# Mutating a minibinder against a Tropheryma whipplei R2H domain-containing protein

The target was the R2H domain-containing protein from Tropheryma whipplei.

Target sequence: MQREGDCMTEGLTNGLDSESNMGSDADRVANLAADYLEGFLDICDLDGDIKVSLSEDRISISVNDDTDALAPLSDPVVVKALRDLMALHVRTRAQHACKVALSIGRSSQIKEEALRNMVLAGIAKIKAGVWAVHMPHMCSYDRRIVHRIAADMGCASKSQGVGPSRHVVLSNP

Starting binder: DDDDDDDDDDDDDDDADINGDSKAAVVLAKKKQKFLIKFLKKFFKKLKKGKDGKDKKKAKRLEAFFEEMLKEFKSQ

A model of the two together, with the target as the first chain:
Amino acid sequence: MQREGDCMTEGLTNGLDSESNMGSDADRVANLAADYLEGFLDICDLDGDIKVSLSEDRISISVNDDTDALAPLSDPVVVKALRDLMALHVRTRAQHACKVALSIGRSSQIKEEALRNMVLAGIAKIKAGVWAVHMPHMCSYDRRIVHRIAADMGCASKSQGVGPSRHVVLSNP
Amino acid sequence: DDDDDDDDDDDDDDDADINGDSKAAVVLAKKKQKFLIKFLKKFFKKLKKGKDGKDKKKAKRLEAFFEEMLKEFKSQ
Repeated sequence: MQREGDCMTEGLTNGLDSESNMGSDADRVANLAADYLEGFLDICDLDGDIKVSLSEDRISISVNDDTDALAPLSDPVVVKALRDLMALHVRTRAQHACKVALSIGRSSQIKEEALRNMVLAGIAKIKAGVWAVHMPHMCSYDRRIVHRIAADMGCASKSQGVGPSRHVVLSNP
Repeated sequence: DDDDDDDDDDDDDDDADINGDSKAAVVLAKKKQKFLIKFLKKFFKKLKKGKDGKDKKKAKRLEAFFEEMLKEFKSQ
């Protein structure tokens, strides 16, 4: 049989053969993230279907509902702030760092649309004669999305800078 | 992939403050808490314009919710 790294129903199915506490730890981390989100939503008088999944080294948690009640929270800036606090909560209780991704309602789609529009605006500047367009700082996950969008549109892109200055630069191929 | 110096899958930059120095993590946490409380107070006010103080109660509960986690972090 496979092994247990299974969370309590969040769909983790691949156990760890090394028979470490990792299976139990993965369940605990997933529950910490879900409980944190549920606690936050309860205070806000909001409901939703929370799903947690584990991959490689990341906890992905999402919440959706059939209505637009979650729409005020789907702003990516709001989601990022809550994600940061959730990640700290999980690190504190698990006593080790954990990568956390959070999506609320359509927040992932909203973020991708915004990134796409930023790339389109950059491409327009390049066609107007600008040598290179420096995008704002964004996290590595978002920079990967931007690189993919730029490649799809035939625009060269690279990341430069370090830490808080790291950003994508768009240019002619 | 010979010229991929960007290492686009590197997530270390994303959580440096959260995973690093505890002072930096506390500063980040307080900034995010303040932002969320301010945002949610505005949101609750727009939806529930009553005068019964429900918005203050929710904001106070959110402050306590966020502070409980930060207190545990500081105690480590």

All structures and binding effects described here were inferred by computation, and none was measured.

## 1. Positions 39, 66 and 72

Mutating binder phenylalanine 39 to asparagine, phenylalanine 66 to valine and glutamate 72 to aspartate gave a large predicted loss against the starting design. Asn39 lost the target's Pro72 and Val66 lost its Phe40, while Asp72 kept the salt bridge to target Arg93. Removing two aromatic rings from hydrophobic contacts probably did the damage, though the mutations were not separated.

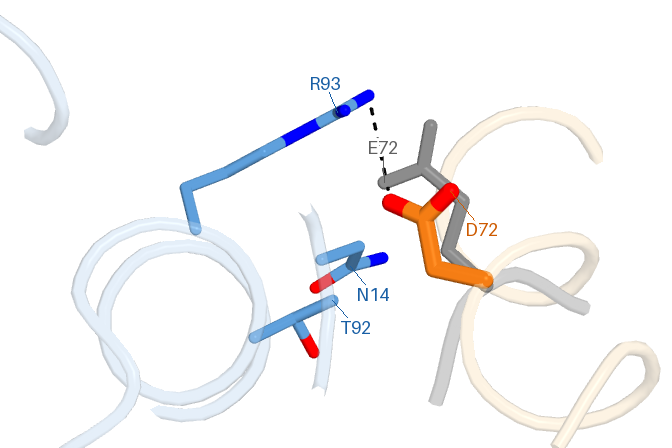
Glutamate 72 to aspartate, with the old side chain in gray, the new one in orange and target Asn14, Thr92 and Arg93 in blue. In every panel, a dashed line is a polar contact in that particular model; the description keeps to bonds found in a majority of the models.

## 2. Positions 19, 65 and 72

Asparagine 19 to aspartate, phenylalanine 65 to isoleucine and glutamate 72 to alanine were together strongly disfavored by the calculation. The mutant could not be placed reliably on the target. Originally, Asn19 touched target Ala97, Phe65 covered target Tyr36, Gly39, Phe40 and Ile43, and Glu72 paired with target Arg93. Disturbing any of these could have mattered.

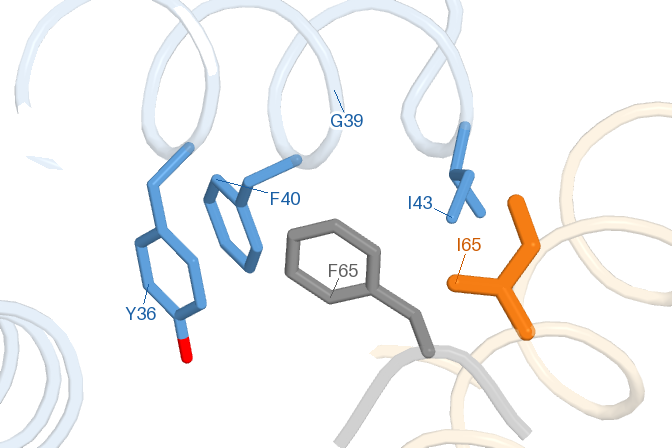
Phenylalanine 65 to isoleucine, overlaid on the earlier pose beside target Tyr36, Gly39, Phe40 and Ile43.

## 3. Positions 13, 14 and 72

With aspartate 13 to glutamate, aspartate 14 to leucine and glutamate 72 to aspartate, predicted binding was reduced. Asp14 had hydrogen bonded to target Ser140, which a leucine side chain cannot do. The binder shifted, leaving Leu14 grazing target Asp84 and Leu88. Position 13 stayed peripheral and Asp72 kept its salt bridge, so the lost hydrogen bonds were a plausible but unproven cause.

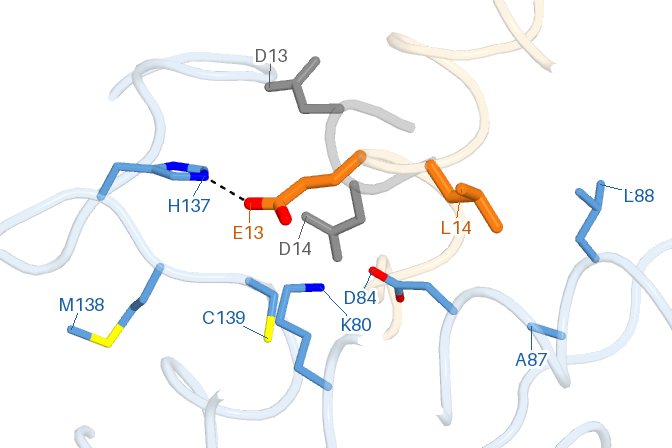
Aspartate 14 to leucine and aspartate 13 to glutamate, with the old binder overlaid on the new pose near target Asp84, Leu88 and Cys139.

## 4. Position 6

Aspartate 6 to alanine left predicted binding about unchanged. Both side chains only brushed target His147, so there was probably little to lose. Binder Asp14 also dropped a hydrogen bond to target Ser140 without evident cost. The starting design was kept.

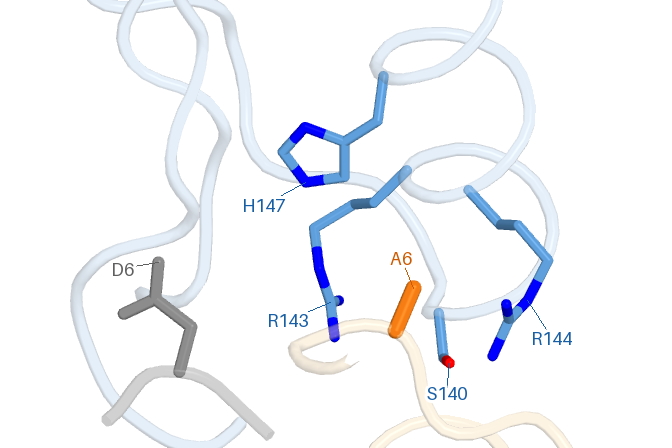
Aspartate 6 to alanine, with the old binder overlaid on the new pose near target Ser140, Arg143, Arg144 and His147.

## 5. Positions 35, 43 and 72

The mutant combining phenylalanine 35 to histidine, phenylalanine 43 to glutamate and glutamate 72 to glycine came out far behind in the prediction. Phe35 had rested on target Val77, Val78 and Ala81, but histidine reached only Val77. Glu43 put a charge against the target's nonpolar Pro72. Gly72 gave up the salt bridge to target Arg93 and may have loosened its own helix. All three were plausible contributors.

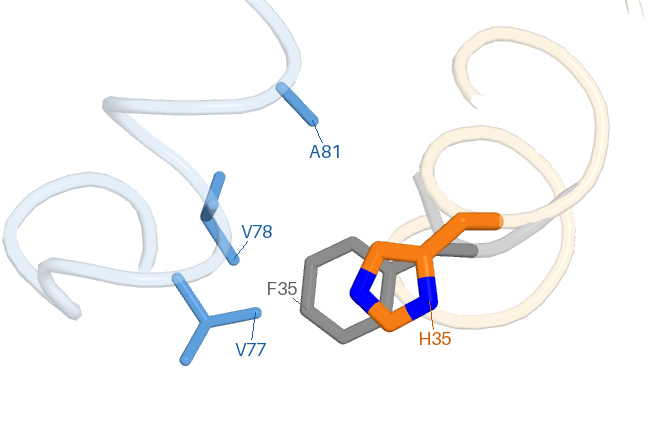
Phenylalanine 35 to histidine beside target Val77, Val78 and Ala81.

## 6. Position 62

Leucine 62 to valine produced a predicted loss. Leucine had contacted both Phe40 and Ile43 of the target, whereas the shorter valine kept only Ile43. Being hydrophobic was apparently not enough here: reach seemed to matter, and valine is also less suited to a helix.

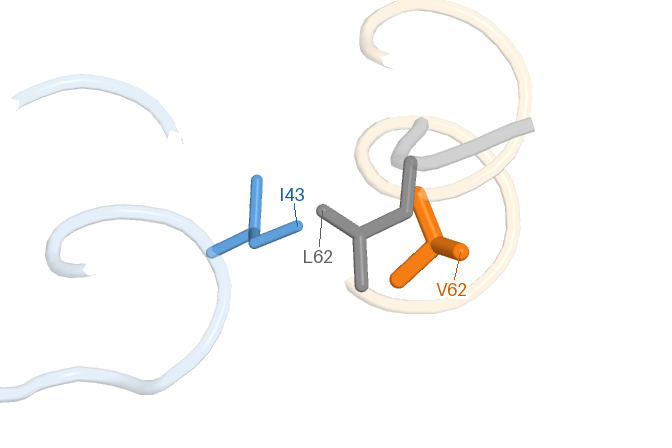
Leucine 62 to valine, with the old binder overlaid on the new pose beside target Ile43.

## 7. Position 61

Arginine 61 to glutamate came out about level in the prediction and was not adopted. The charge reversal removed a salt bridge to target Asp42, but glutamate still lay against target Ile43. That ion pair evidently contributed little, as is common where water competes for the charges.

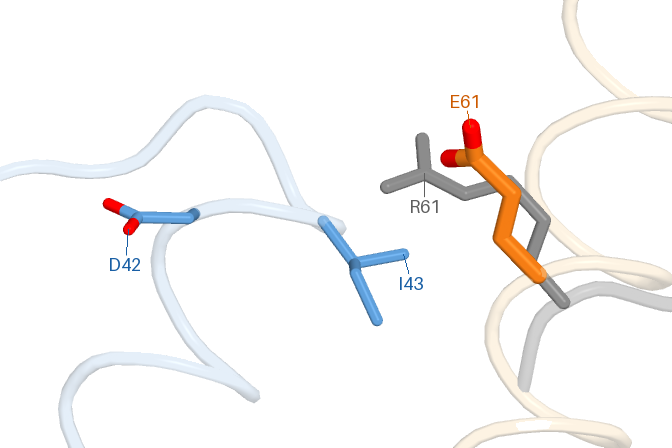
Arginine 61 to glutamate beside target Asp42 and Ile43.

## 8. Position 66

The calculation disfavored phenylalanine 66 to leucine. The ring had sat against target Phe40 and Leu85, while leucine made only glancing contact with target Tyr36 and Leu85. As at position 62, a smaller hydrophobic residue let go of target Phe40, suggesting that this patch needed to be well filled.

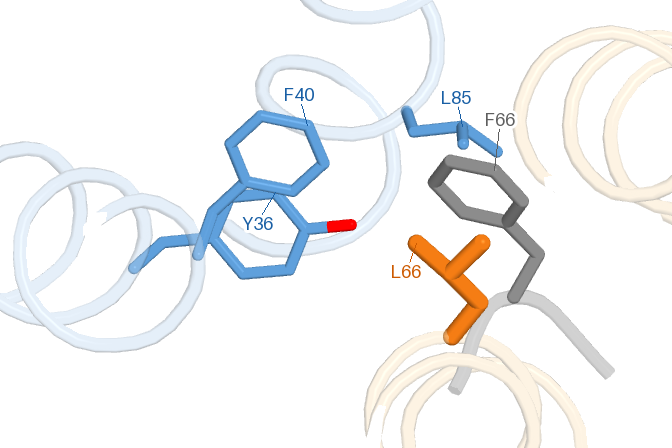
Phenylalanine 66 to leucine among target Tyr36, Phe40 and Leu85.

## 9. Position 13

Predicted binding was essentially unchanged by aspartate 13 to asparagine, which was not retained. Asp13 had only skimmed target Arg143, Gly163 and Arg166, and asparagine skimmed Gly163 alone. Merely being near arginines did not appear to make this charge valuable.

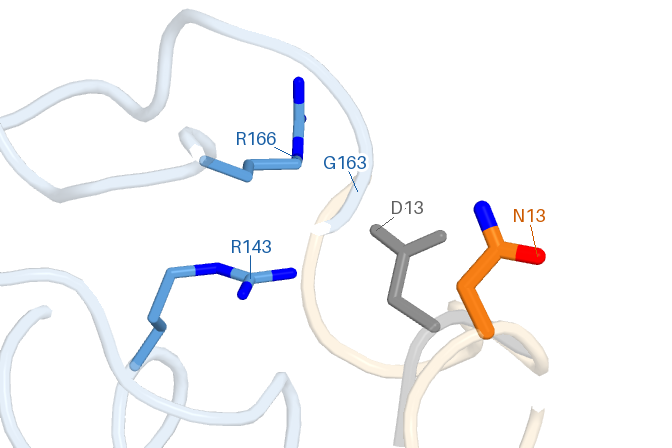
Aspartate 13 to asparagine near target Arg143, Gly163 and Arg166.

## 10. Positions 15, 62 and 66

Aspartate 15 to alanine, leucine 62 to tryptophan and phenylalanine 66 to leucine brought a large predicted loss. No dependable complex emerged, so the new contacts were unknown. Alanine could not maintain Asp15's salt bridge to target Arg83, and tryptophan may have crowded target Phe40 and Ile43. Leu66 alone had cost less, which suggested that at least one of its companions added to the harm.

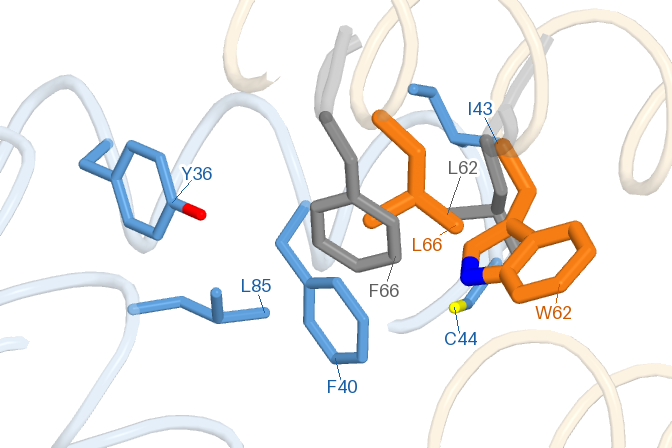
Leucine 62 to tryptophan and phenylalanine 66 to leucine, overlaid on the earlier pose near target Phe40, Ile43 and Leu85.

## 11. Positions 32, 36 and 44

After lysine 32 to glutamate, leucine 36 to valine and phenylalanine 44 to tyrosine, predicted binding was greatly reduced, and the binder's placement became uncertain. Lys32 had paired with target Asp84, which glutamate might repel. Valine might fall short of target Ala81 and Leu82, and tyrosine added a hydroxyl to the ring that had met target Cys44. This mutant could not distinguish those explanations.

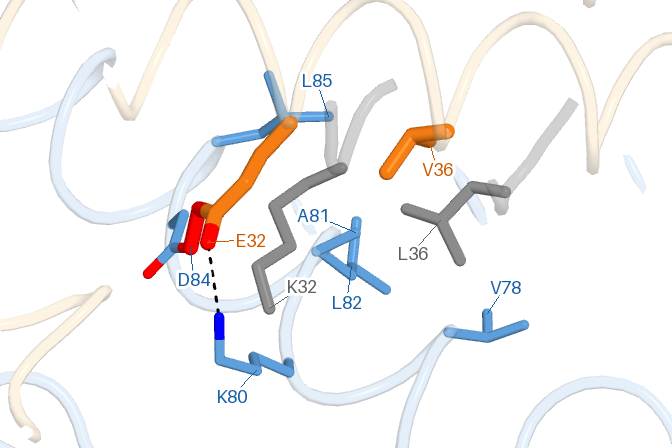
Lysine 32 to glutamate and leucine 36 to valine near target Ala81, Leu82, Asp84 and Leu85.

## 12. Position 43

Phenylalanine 43 to histidine was neither favored nor disfavored by the calculation. Histidine preserved the contact with target Pro72, so a more polar ring seemed acceptable here. Elsewhere, binder Asp8 and Asp11 gained salt bridges and Phe73 lost touch with target Thr92. The starting sequence remained the best design so far.

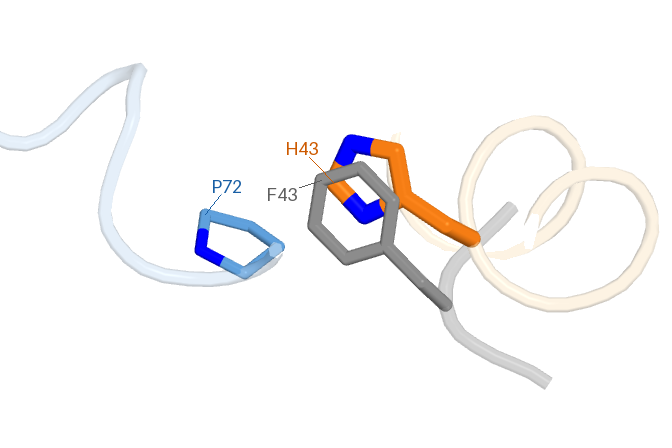
Phenylalanine 43 to histidine beside target Pro72.

## 13. Position 40

Leucine 40 to arginine came out far behind in the prediction, with no trustworthy bound arrangement. The binder's Leu40 had nestled against target Phe40 and Cys44. Burying a long, charged side chain in that nonpolar spot was probably too costly.

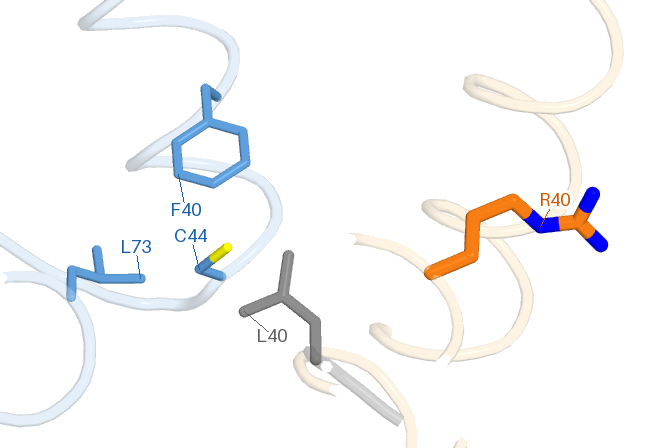
Leucine 40 to arginine, overlaid on the earlier pose beside target Phe40, Cys44 and Leu73.

## 14. Position 40

Leucine 40 to methionine gave a predicted gain and became the best design so far. Methionine kept target Phe40 and Cys44 and also reached target Leu73. It is long and flexible like arginine but uncharged, which may explain why it suited this site.

Elsewhere, binder Asn19 gained a hydrogen bond to the backbone of target Cys98, and binder Gly20 and Ser22 bonded to target Arg91. The Gly20 bond had also appeared in disfavored mutants, so it was unlikely to explain the gain alone.

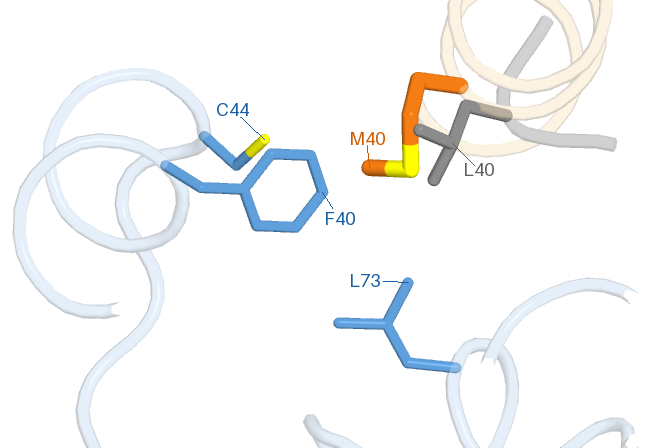
Leucine 40 to methionine beside target Phe40, Cys44 and Leu73.

## 15. Positions 10, 33 and 44

Adding aspartate 10 to serine, glutamine 33 to alanine and phenylalanine 44 to tryptophan to the Met40 design improved predicted binding, and all three were carried forward. The contacts did not readily explain why. Ser10 lost aspartate's already faint contacts, Ala33 largely withdrew from target Leu85, and Trp44 met target Cys44 as phenylalanine had. Met40 even lost target Leu73. A broader ring or alanine's preference for helices might have helped, but no mutation was tested alone.

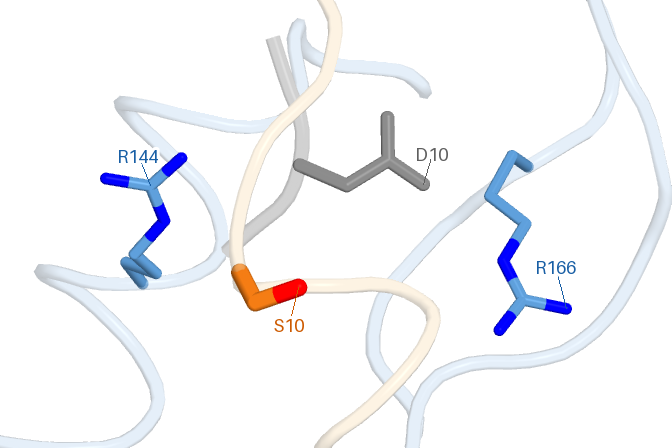
Aspartate 10 to serine near target Arg144 and Arg166.

## 16. Position 69

Methionine 69 to leucine came out level with the new best design so far in the prediction and was not kept. Both residues lay against target Tyr36, Leu85, Leu88 and His89, suggesting that either medium-sized hydrophobic side chain could fill this space.

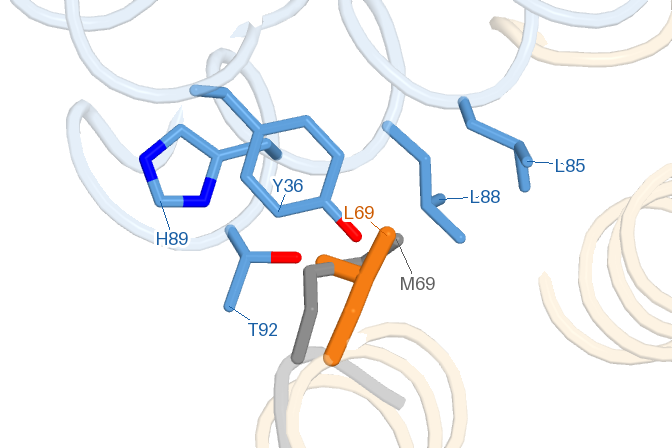
Methionine 69 to leucine among target Tyr36, Leu85, Leu88, His89 and Thr92.

## 17. Positions 8, 10 and 15

Aspartate 8 to serine, serine 10 to valine and aspartate 15 to glutamate yielded no clear predicted gain or loss and were not carried on. Asp8 had formed salt bridges with target Arg143 and Arg166, and Asp15 with target Arg83. None of the new residues held a stable contact, so these ion pairs appeared dispensable.

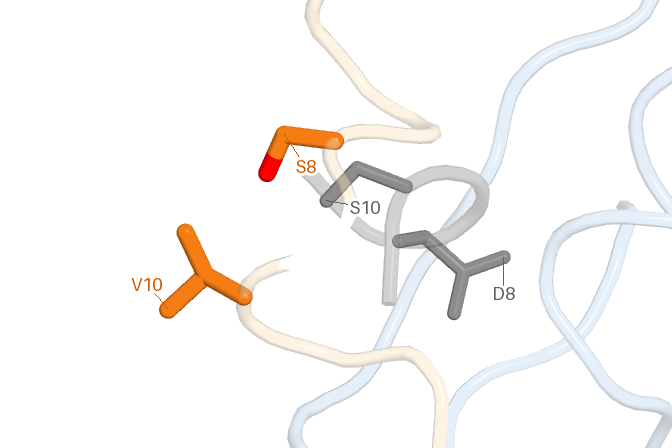
Aspartate 8 to serine and serine 10 to valine, with the old binder overlaid on the new pose and no target residue close enough to draw.

## 18. Position 32

With lysine 32 to alanine, predicted binding stayed about the same, and lysine was retained. Alanine still touched target Ala81 and Leu85 but no longer reached Asp84. Lysine's original salt bridge to that aspartate was already absent in the best design so far, perhaps explaining why its charge was not missed.

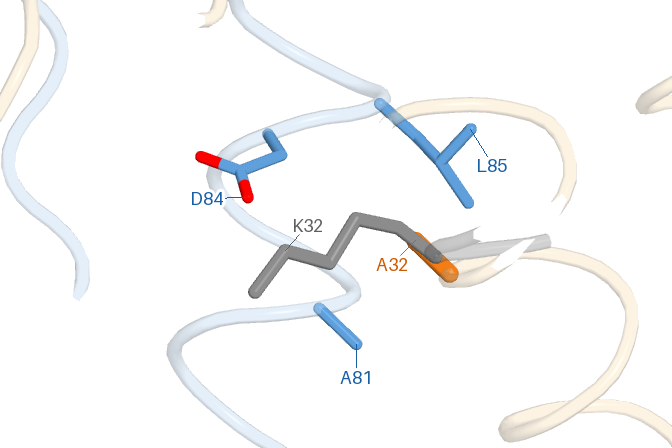
Lysine 32 to alanine beside target Ala81, Asp84 and Leu85.

## The final design and what the target wants

The best design overall was mutant 15, which carried aspartate 10 to serine, glutamine 33 to alanine, leucine 40 to methionine and phenylalanine 44 to tryptophan. It came out ahead of the start in the prediction, with a confidently modelled interface.

Final binder: DDDDDDDDDSDDDDDADINGDSKAAVVLAKKKAKFLIKFMKKFWKKLKKGKDGKDKKKAKRLEAFFEEMLKEFKSQ

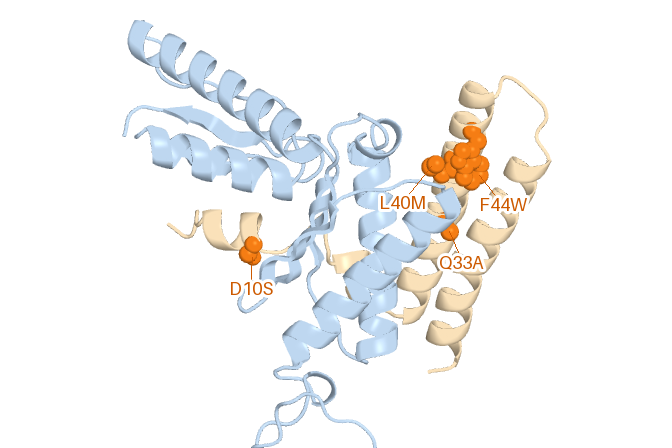
The final complex, with the target in pale blue, the binder in pale orange and side chains that differ from the start as orange spheres.

The predictions favored a well-filled hydrophobic face on the binder's last two helices, especially around target Phe40. The clearest evidence came from single mutations in the binder: methionine was preferred to leucine at 40, leucine to valine at 62, and phenylalanine to leucine at 66.

Binder Phe35, Leu36 and Phe39 covered the target's nonpolar patch between Pro72 and Leu82, Phe65 spanned its Tyr36 to Ile43 surface, and Glu72 paired with its Arg93. Keeping these looked prudent, although they were changed only in combinations. Likewise, Ser10, Ala33 and Trp44 were favored only as a set.

The calculation tolerated alanine at binder position 32, histidine at 43, glutamate at 61 and leucine at 69, along with several changes in the acidic N-terminal stretch, although the mutant that replaced Asp14 fell behind. It disfavored arginine at 40, smaller side chains at 62 or 66, and combinations that stripped aromatic rings from the hydrophobic face. Overall, predicted binding appeared to depend more on close nonpolar packing than on individual salt bridges.